Nanobody design against the UPF0235 protein CK551_01920

The target is CK551_01920, a UPF0235 protein from Planctomycetota; the sequence used may be one domain of it. The site combines a helical surface (L86, E87, E88, A90, Q91, H94, T95) with loop residues M1 to I4 and K85.

Target sequence: MPKIALHPDGLVLSIRVQPGARKNSIHGVHDGALKVSVQAAPEDGKANDAIMELLKKSLSIKRNQIEMLSGQTSRNKKILIRELKLEELAQKIHTLI

Starting binder, a 120-residue nanobody: DVQLVESGGGLVQAGGSLGLSCAASGTIGSLNLMGWYRQAPGKQREMVATSTSSGTPNYADSAKGRFTISRDNAKNTVYLQMNSLKPEDTAVYYCNYLSFDSRGYLPAYWGQGTQVTVSS

In silico complex, binder last:
């Protein structure tokens, strides 16, 4: 399981990104971060958009519930998830990994 | 530490029913995720069903409509009612307990497993 931190506005999920992959997917955990692969190259924000869309779809949440807090130019990103309880987020992630 | 004891496994004919239980003991938090995973010979362990501490279930596609997860929080016990069993449900069934650490880590605990065998 990846680390899930409390935040005043919701929950913070750490992710580790592999850009330039064959397909967009969520697979496993690396050092407390959820492993995410995306087809998009790491530049021009396209990888970030692909990551956010993948997380939205995989967690079955709305786009306005998800925000990138840090790591816009890093493979190590922190994602804020709003309006979801800790147990609910953990349950969703546990199904994916 | 959390200790898990599964029970209720056995041999059943196809179309039959079987109930599993898993009792958790030790350092039990008010927030936890409990569930059932299974592993058939030569296959990877897969999720079957999970339940939040409030009782919100989540099912694998293979379990939907046939299996029901429930829990008794006073006993720290989770149940899996399995109906309309098929030979492909044959596996060792493992109880899983996911705790919520104050630092945001989610350590997992596993039972020793209980065998379910479904004969045609």
């Amino acid at each position: 399981m990846p680390k899930i931190a409390l935040h005043p506005d919701g929950l913070v999920l750490s992710i580790r990104v592999q850009p330039g992959a064959r397909k967009n997917s969520i697979h496993g955990v690396h050092d407390g971060a959820l492993k995410v692969s995306v087809q998009a190259a790491p530049e021009d924000g396209k990888a970030n958009d692909a990551i956010m869309e993948l997380l939205k779809k995989s967690l079955s949440i709305k786009r306005n519930q998800i925000e990138m807090l840090s790591g816009q130019t890093s493979r190590n990103k922190k994602i804020l998830i709003r309006e979801l309880k800790l147990e609910e987020l953990a349950q969703k992630i546990h199904t994916l990994i | 530490d959390v200790q898990l004891v599964e029970s209720g496994g056995g041999l059943v004919q196809a179309g039959g029913s079987l109930g599993l239980s898993c009792a958790a003991s030790g350092t039990i938090g008010s927030l936890n995720l409990m569930g059932w995973y299974r592993q058939a010979p030569g296959k990877q362990r897969e999720m079957v069903a999970t339940s939040t501490s409030s009782g919100t279930p989540n099912y694998a596609d293979s379990a939907k409509g046939r299996f029901t997860i429930s829990r008794d929080n006073a006993k720290n016990t989770v149940y899996l009612q399995m109906n309309s069993l098929k030979p492909e449900d044959t596996a060792v069934y493992y109880c899983n307990y996911l705790s919520f650490d104050s630092r945001g880590y989610l350590p997992a605990y596993w039972g020793q497993g209980t065998q379910v065998t479904v004969s045609s």

All structures and binding effects here are computed, not measured. Numbering runs sequentially along each chain, without an antibody scheme. Each step mutates the reference, the best design so far. Mutated residues always belong to the binder, and the residues they contact to the target.

Step 1. T52→S in CDR2 comes with F100→L and L106→Y in CDR3. T52 lies against target E87 and Q91, F100 against L86, E87 and A90, and L106 against M1 and I4. The variant scores far below the reference. No reliable binding mode emerges, perhaps because both the helix and loop contacts are disturbed.

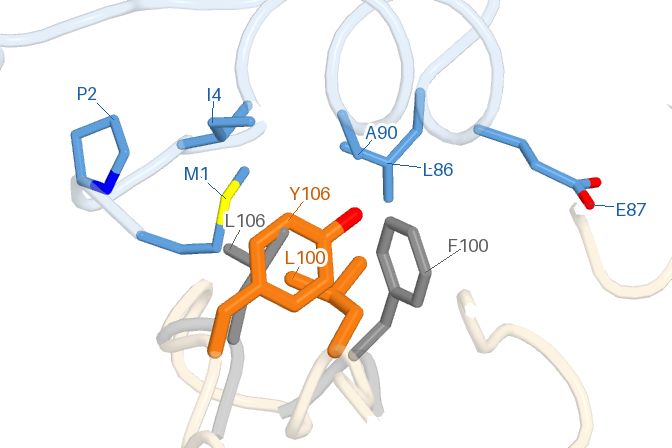
L106→Y and F100→L near target M1, I4, L86, E87 and A90, with old side chains gray, new ones orange and target residues blue. Throughout, dashed lines are the polar contacts of just the one model drawn; the text goes by what most predictions agree on, which may be fewer bonds.

Step 2. The mutations are L33→K in CDR1, S53→N in CDR2 and G104→K. L33 rests on target Q91 and H94, S53 hydrogen-bonds to E87, and G104 pairs backbone to backbone with I4. Predicted binding is severely impaired. The binder's placement is uncertain; a charge at the packed position 33 or a side chain at 104 could be responsible.

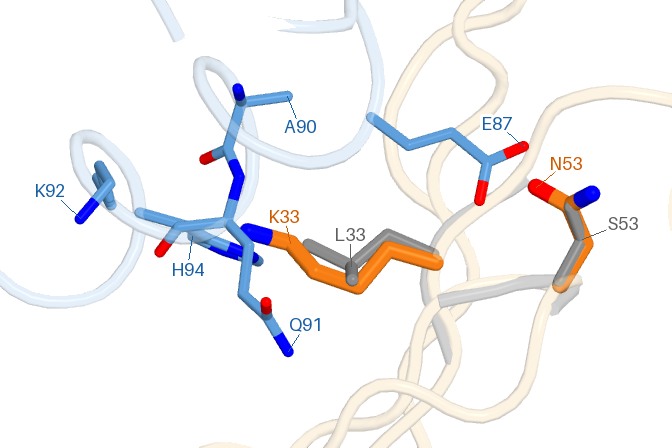
L33→K and S53→N near target E87, Q91 and H94, with the variant laid onto the earlier pose.

Step 3. T52→I and S53→G alter neighbours that respectively pack on target E87 and Q91 and hydrogen-bond to E87. This is a much poorer predicted binder, without a dependable pose. Removing both hydroxyls may suit this polar part of the helix badly.

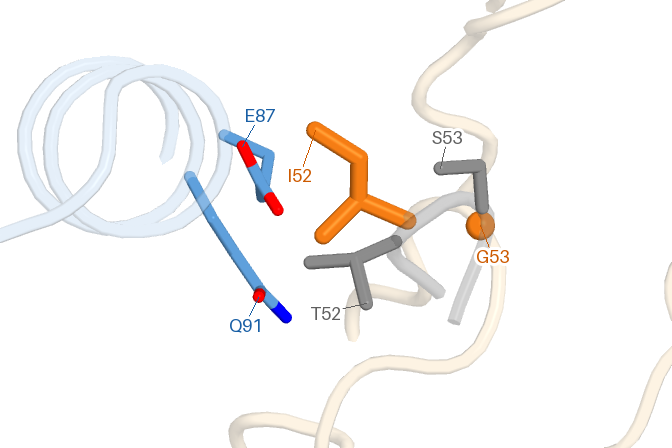
T52→I and S53→G beside target E87 and Q91.

Step 4. L98→T, F100→L and G104→L all fall in CDR3, where the old residues contact target M1, the L86/E87/A90 patch and the I4 backbone, respectively. The set is expected to reduce affinity sharply. The complex cannot be modelled with confidence, plausibly because nonpolar surface shrinks while a flexible glycine is lost.

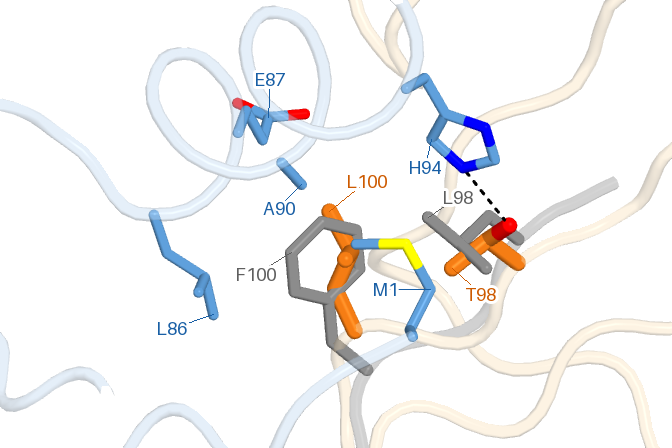
F100→L and L98→T near target M1, L86, E87, A90 and H94.

Step 5. L33→W, S51→T and L98→G replace a leucine on target Q91 and H94, a serine grazing Q91 and a leucine on M1. The design falls far below the reference and has no trustworthy pose. Tryptophan may crowd the helix, while glycine offers no side chain for packing.

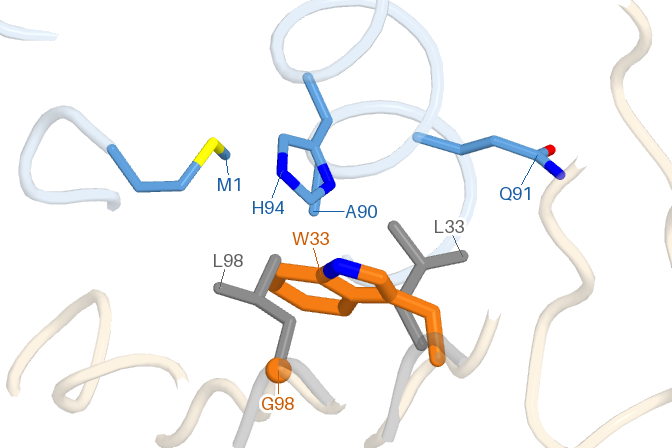
L33→W and L98→G near target M1, Q91 and H94, with the variant laid onto the earlier pose.

Step 6. N32→R in CDR1 accompanies L98→M and Y105→F. N32 only brushes target E87, L98 meets M1, and Y105 leans on K3. The mutations are predicted to impair binding greatly. With no convincing pose, contacts cannot explain why.

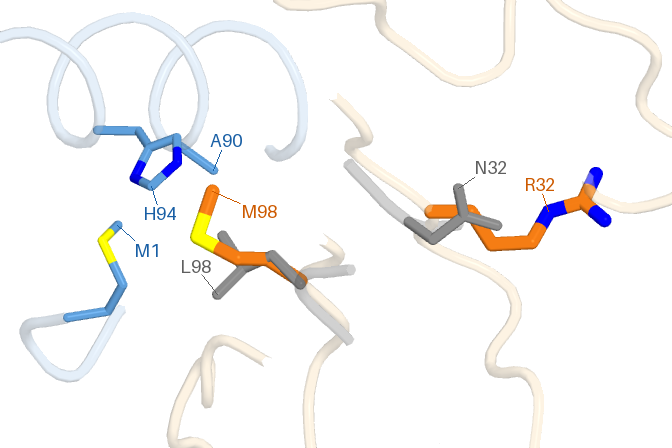
L98→M and N32→R with target M1, A90 and H94.

Step 7. P57→D changes a CDR2 residue that skims target Q91, and L98→V shortens the side chain on M1. Predicted binding is essentially unchanged, and the reference stays. D57 remains peripheral, and V98 only grazes M1 and H94. Binder N96 gains packing and a hydrogen bond with H94, possibly compensating, while S54 takes over from S53 in bonding to E87.

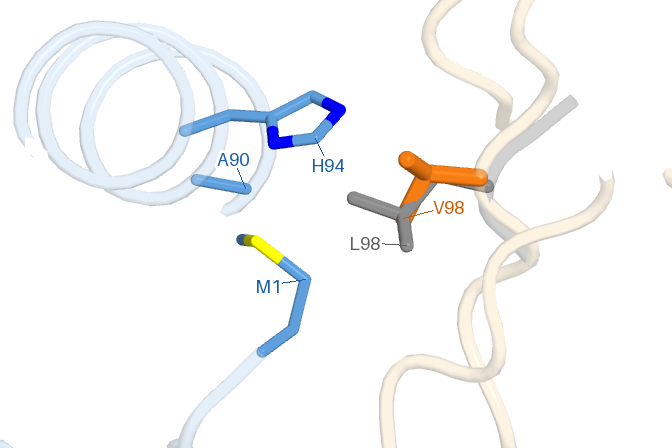
L98→V near target M1, A90 and H94.

Step 8. L33→V trims the residue on target Q91 and H94, and N58→I replaces a CDR2 amide that packs on Q91 and hydrogen-bonds to T95. The pair is expected to enhance affinity greatly and becomes the reference. V33 keeps Q91, and I58 covers Q91 and K92. Binder N96 now bonds to H94, and L98 reaches A90 and H94. The smaller valine may let the helix settle closer while isoleucine covers the aliphatic parts of polar side chains, but neither is tested alone.

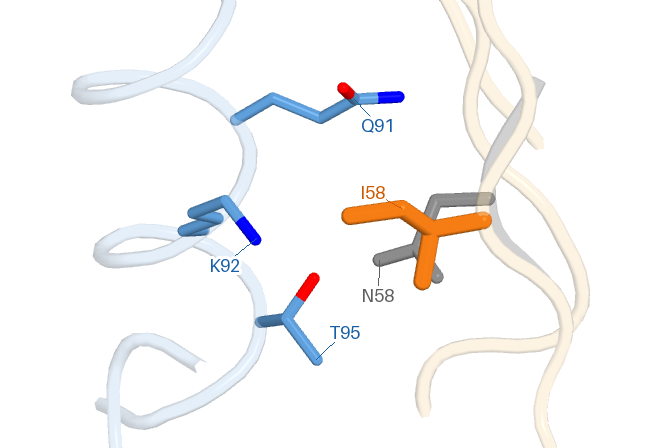
N58→I beside target Q91, K92 and T95.

Step 9. The mutations are L31→I in CDR1, F100→L and Y105→F. L31 touches target E87, F100 spans L86, E87 and A90, and Y105 contacts K3. The result is a poorer predicted binder. I31 keeps E87, but L100 reaches only E87 and F105 has no stable partner. Leucine probably covers the nonpolar helix patch less well than the ring.

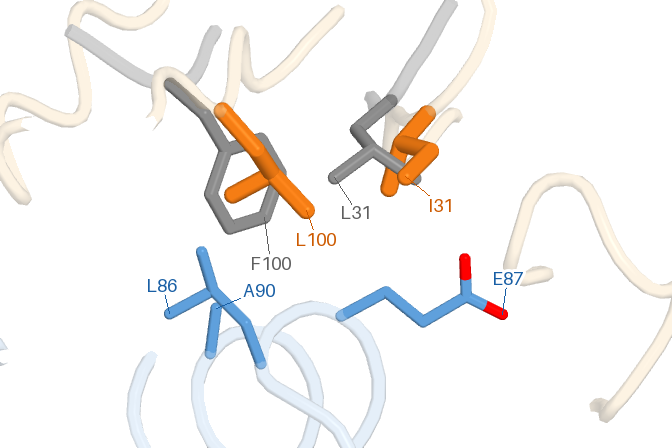
F100→L and L31→I at target L86, E87 and A90.

Step 10. S51→I, S53→R and F100→E affect a marginal contact with target Q91, hydrogen bonds to E87 and packing on L86, E87 and A90. This combination scores far below the reference. I51 stays marginal, R53 keeps only the backbone bond, and E100 hardly reaches L86. A carboxylate likely fits poorly on a nonpolar patch beside acidic E87.

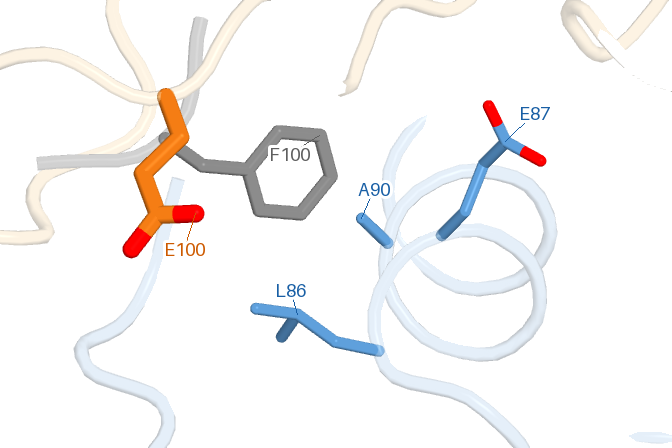
F100→E near target L86, E87 and A90.

Step 11. T50→S in CDR2 joins I58→Q and G104→Y. T50 hydrogen-bonds to target Q91, I58 packs on Q91 and K92, and G104 pairs with I4. Expected affinity drops steeply. S50 preserves the bonds, but Q58 loses K92, and Y104 rests on K3 without the I4 pairing. Binder L98 also leaves M1 and A90, suggesting that CDR3 is displaced.

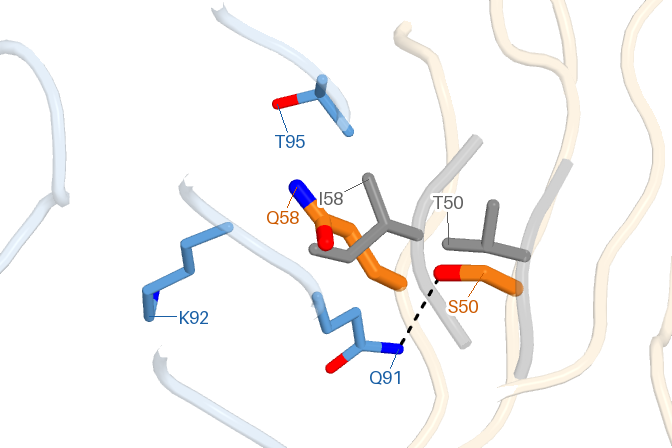
I58→Q and T50→S near target Q91, K92 and T95.

Step 12. T50→M, I58→V and L98→R replace the hydroxyl bonded to target Q91, the side chain on Q91 and K92, and the leucine on M1, A90 and H94. The variant is a far poorer predicted binder, with no credible pose. Methionine cannot reproduce the hydroxyl's bond, and arginine may put charge into a packed spot.

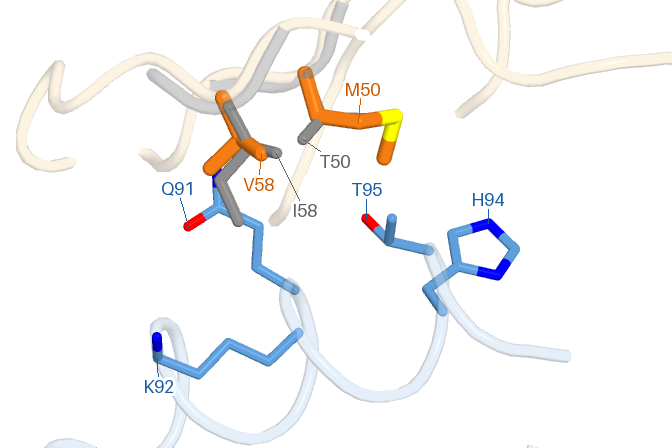
I58→V and T50→M near target Q91, K92, H94 and T95, with the variant laid onto the earlier pose.

Step 13. L31→I, P57→T and Y105→F change residues that lie on target E87, skim Q91 and lean on K3. They are predicted to improve binding and are carried forward. I31 and T57 keep those contacts, while F105 touches target M1, K3 and G32. Binder V33 gains E87, T52 gains E88, and S54 replaces S53 in bonding to E87. Step 9 shares the mutations at 31 and 105, so the difference points to keeping F100, adding T57, or both.

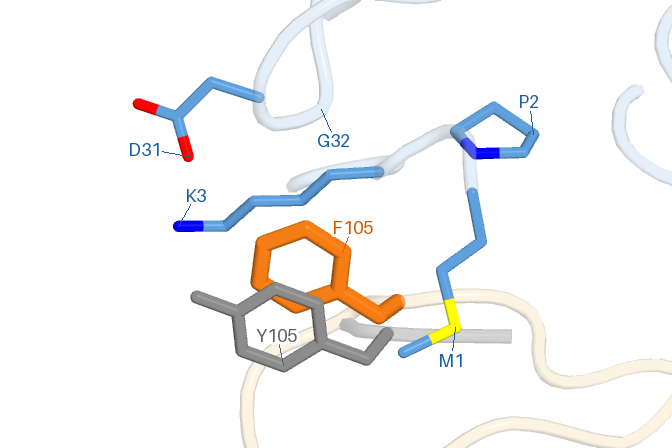
Y105→F among target M1, P2, K3, D31 and G32.

Step 14. T52→H comes with F105→E and P107→V. T52 sits on target E87, E88 and Q91, F105 on M1, K3 and G32, and P107 on M1. The score falls far below that of the reference. The binder adopts a different pose, where H52 and V107 lack steady partners and E105 only grazes K3, I4 and A5. Histidine may be too large to sit against the helix.

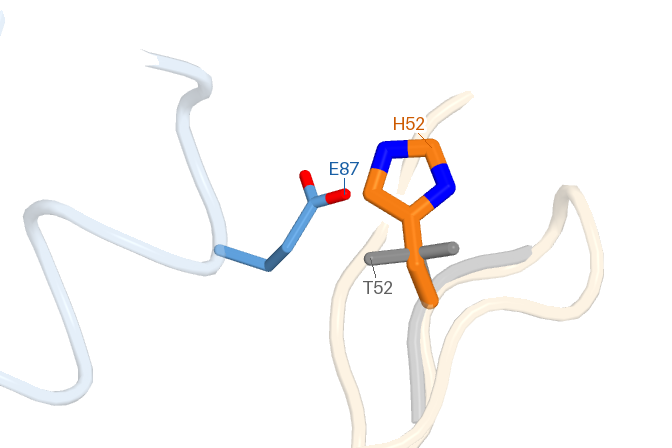
T52→H near target E87, with the old binder laid onto the new pose.

Step 15. S53→G removes a side chain that now barely meets target E87, and G104→R replaces the glycine paired with I4. A large loss of affinity is predicted. G53 stays marginal, R104 finds no lasting contact, and binder L106 loses its backbone bond to P2 and its packing on P2 and A90. The loop probably needs glycine's conformational freedom to follow the target's N-terminus.

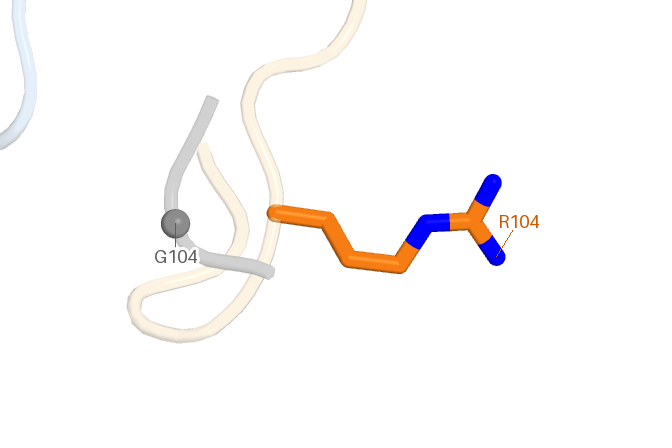
G104→R, with the old binder laid onto the new pose and no target residue close enough to draw.

Step 16. L98→F enlarges the residue on target A90 and H94, and D101→S changes one that brushes M1. Binding is predicted to be much weaker. F98 keeps both partners and S101 has none, but binder G104 loses its I4 bond, V33 leaves E87 and T52 leaves E88. The ring may wedge the surfaces apart, or D101 may help shape CDR3.

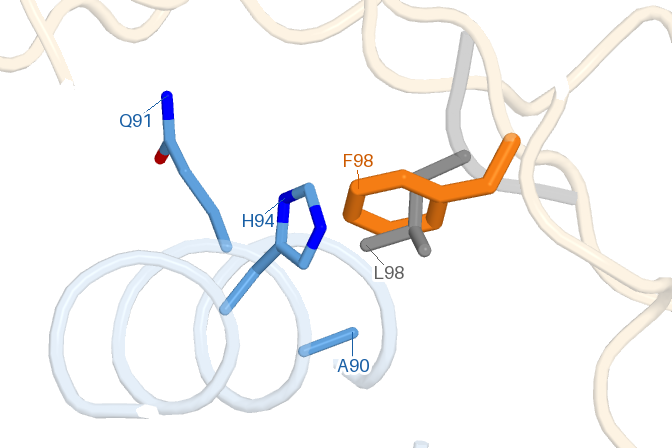
L98→F against target A90, Q91 and H94.

Step 17. The mutations are I58→L, F105→G and L106→I. I58 packs on target Q91 and F105 on M1, K3 and G32; L106 bonds to the P2 backbone and touches P2, I4 and A90. The variant scores above the reference and replaces it. L58 keeps Q91, G105 only skims K3, I106 rests on M1 and I4, and binder framework W110 gains H94. Since several contacts are also lost, the gain is not readily explained; a second glycine may relax the loop.

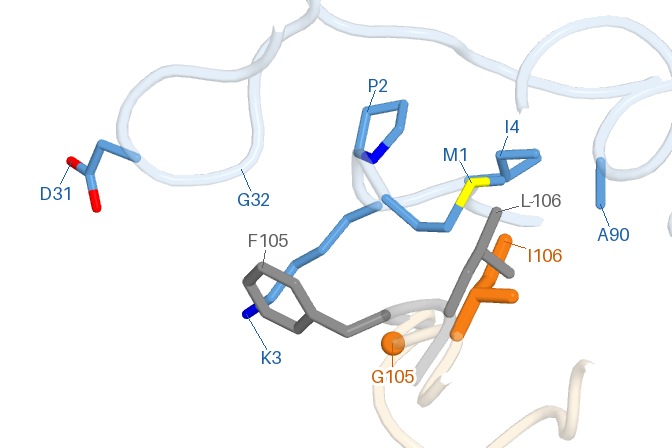
L106→I and F105→G near target M1, P2, K3, I4, G32 and A90.

The step 17 design is the best overall, a far better predicted binder than the start, with a confidently modelled interface. It carries L31→I, L33→V, P57→T, N58→L, Y105→G and L106→I.

Final sequence: DVQLVESGGGLVQAGGSLGLSCAASGTIGSINVMGWYRQAPGKQREMVATSTSSGTTLYADSAKGRFTISRDNAKNTVYLQMNSLKPEDTAVYYCNYLSFDSRGGIPAYWGQGTQVTVSS

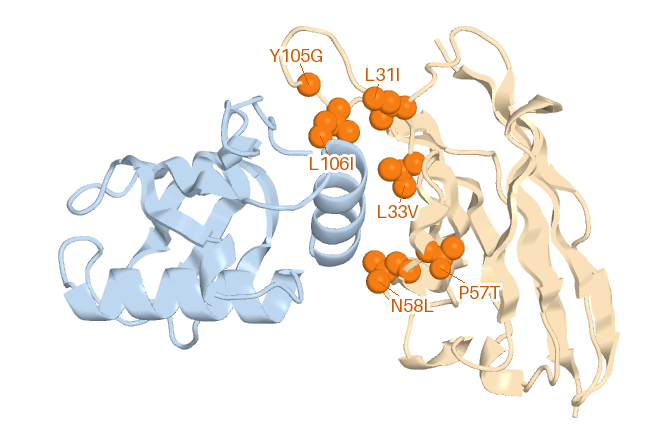
The final complex, with the target pale blue, the binder pale orange and side chains that differ from the start as orange spheres.

The predictions favor a binder that holds both the helix and the N-terminus, though no mutation is tested singly. Around target E87, E88 and Q91, they favor small hydroxyl residues (binder T50, T52, S54, T56), flanked by aliphatic ones: isoleucine or leucine at 31 and 58, and valine at 33. The L86/E87/A90 patch suits the ring of F100, and A90 and H94 suit a medium aliphatic residue such as L98. Target H94 also takes hydrogen bonds from binder Y37 and N96 and packing from W110, while binder M47 covers T95. At the N-terminus, the preferred arrangement is G104 paired with the I4 backbone and an aliphatic residue at 106 on M1 and I4; position 105 needs no ring.

The predictions argue against replacing binder G104, F100 or T52, and against bulk or charge at 33 and 98. Every variant with such a change scores below its reference.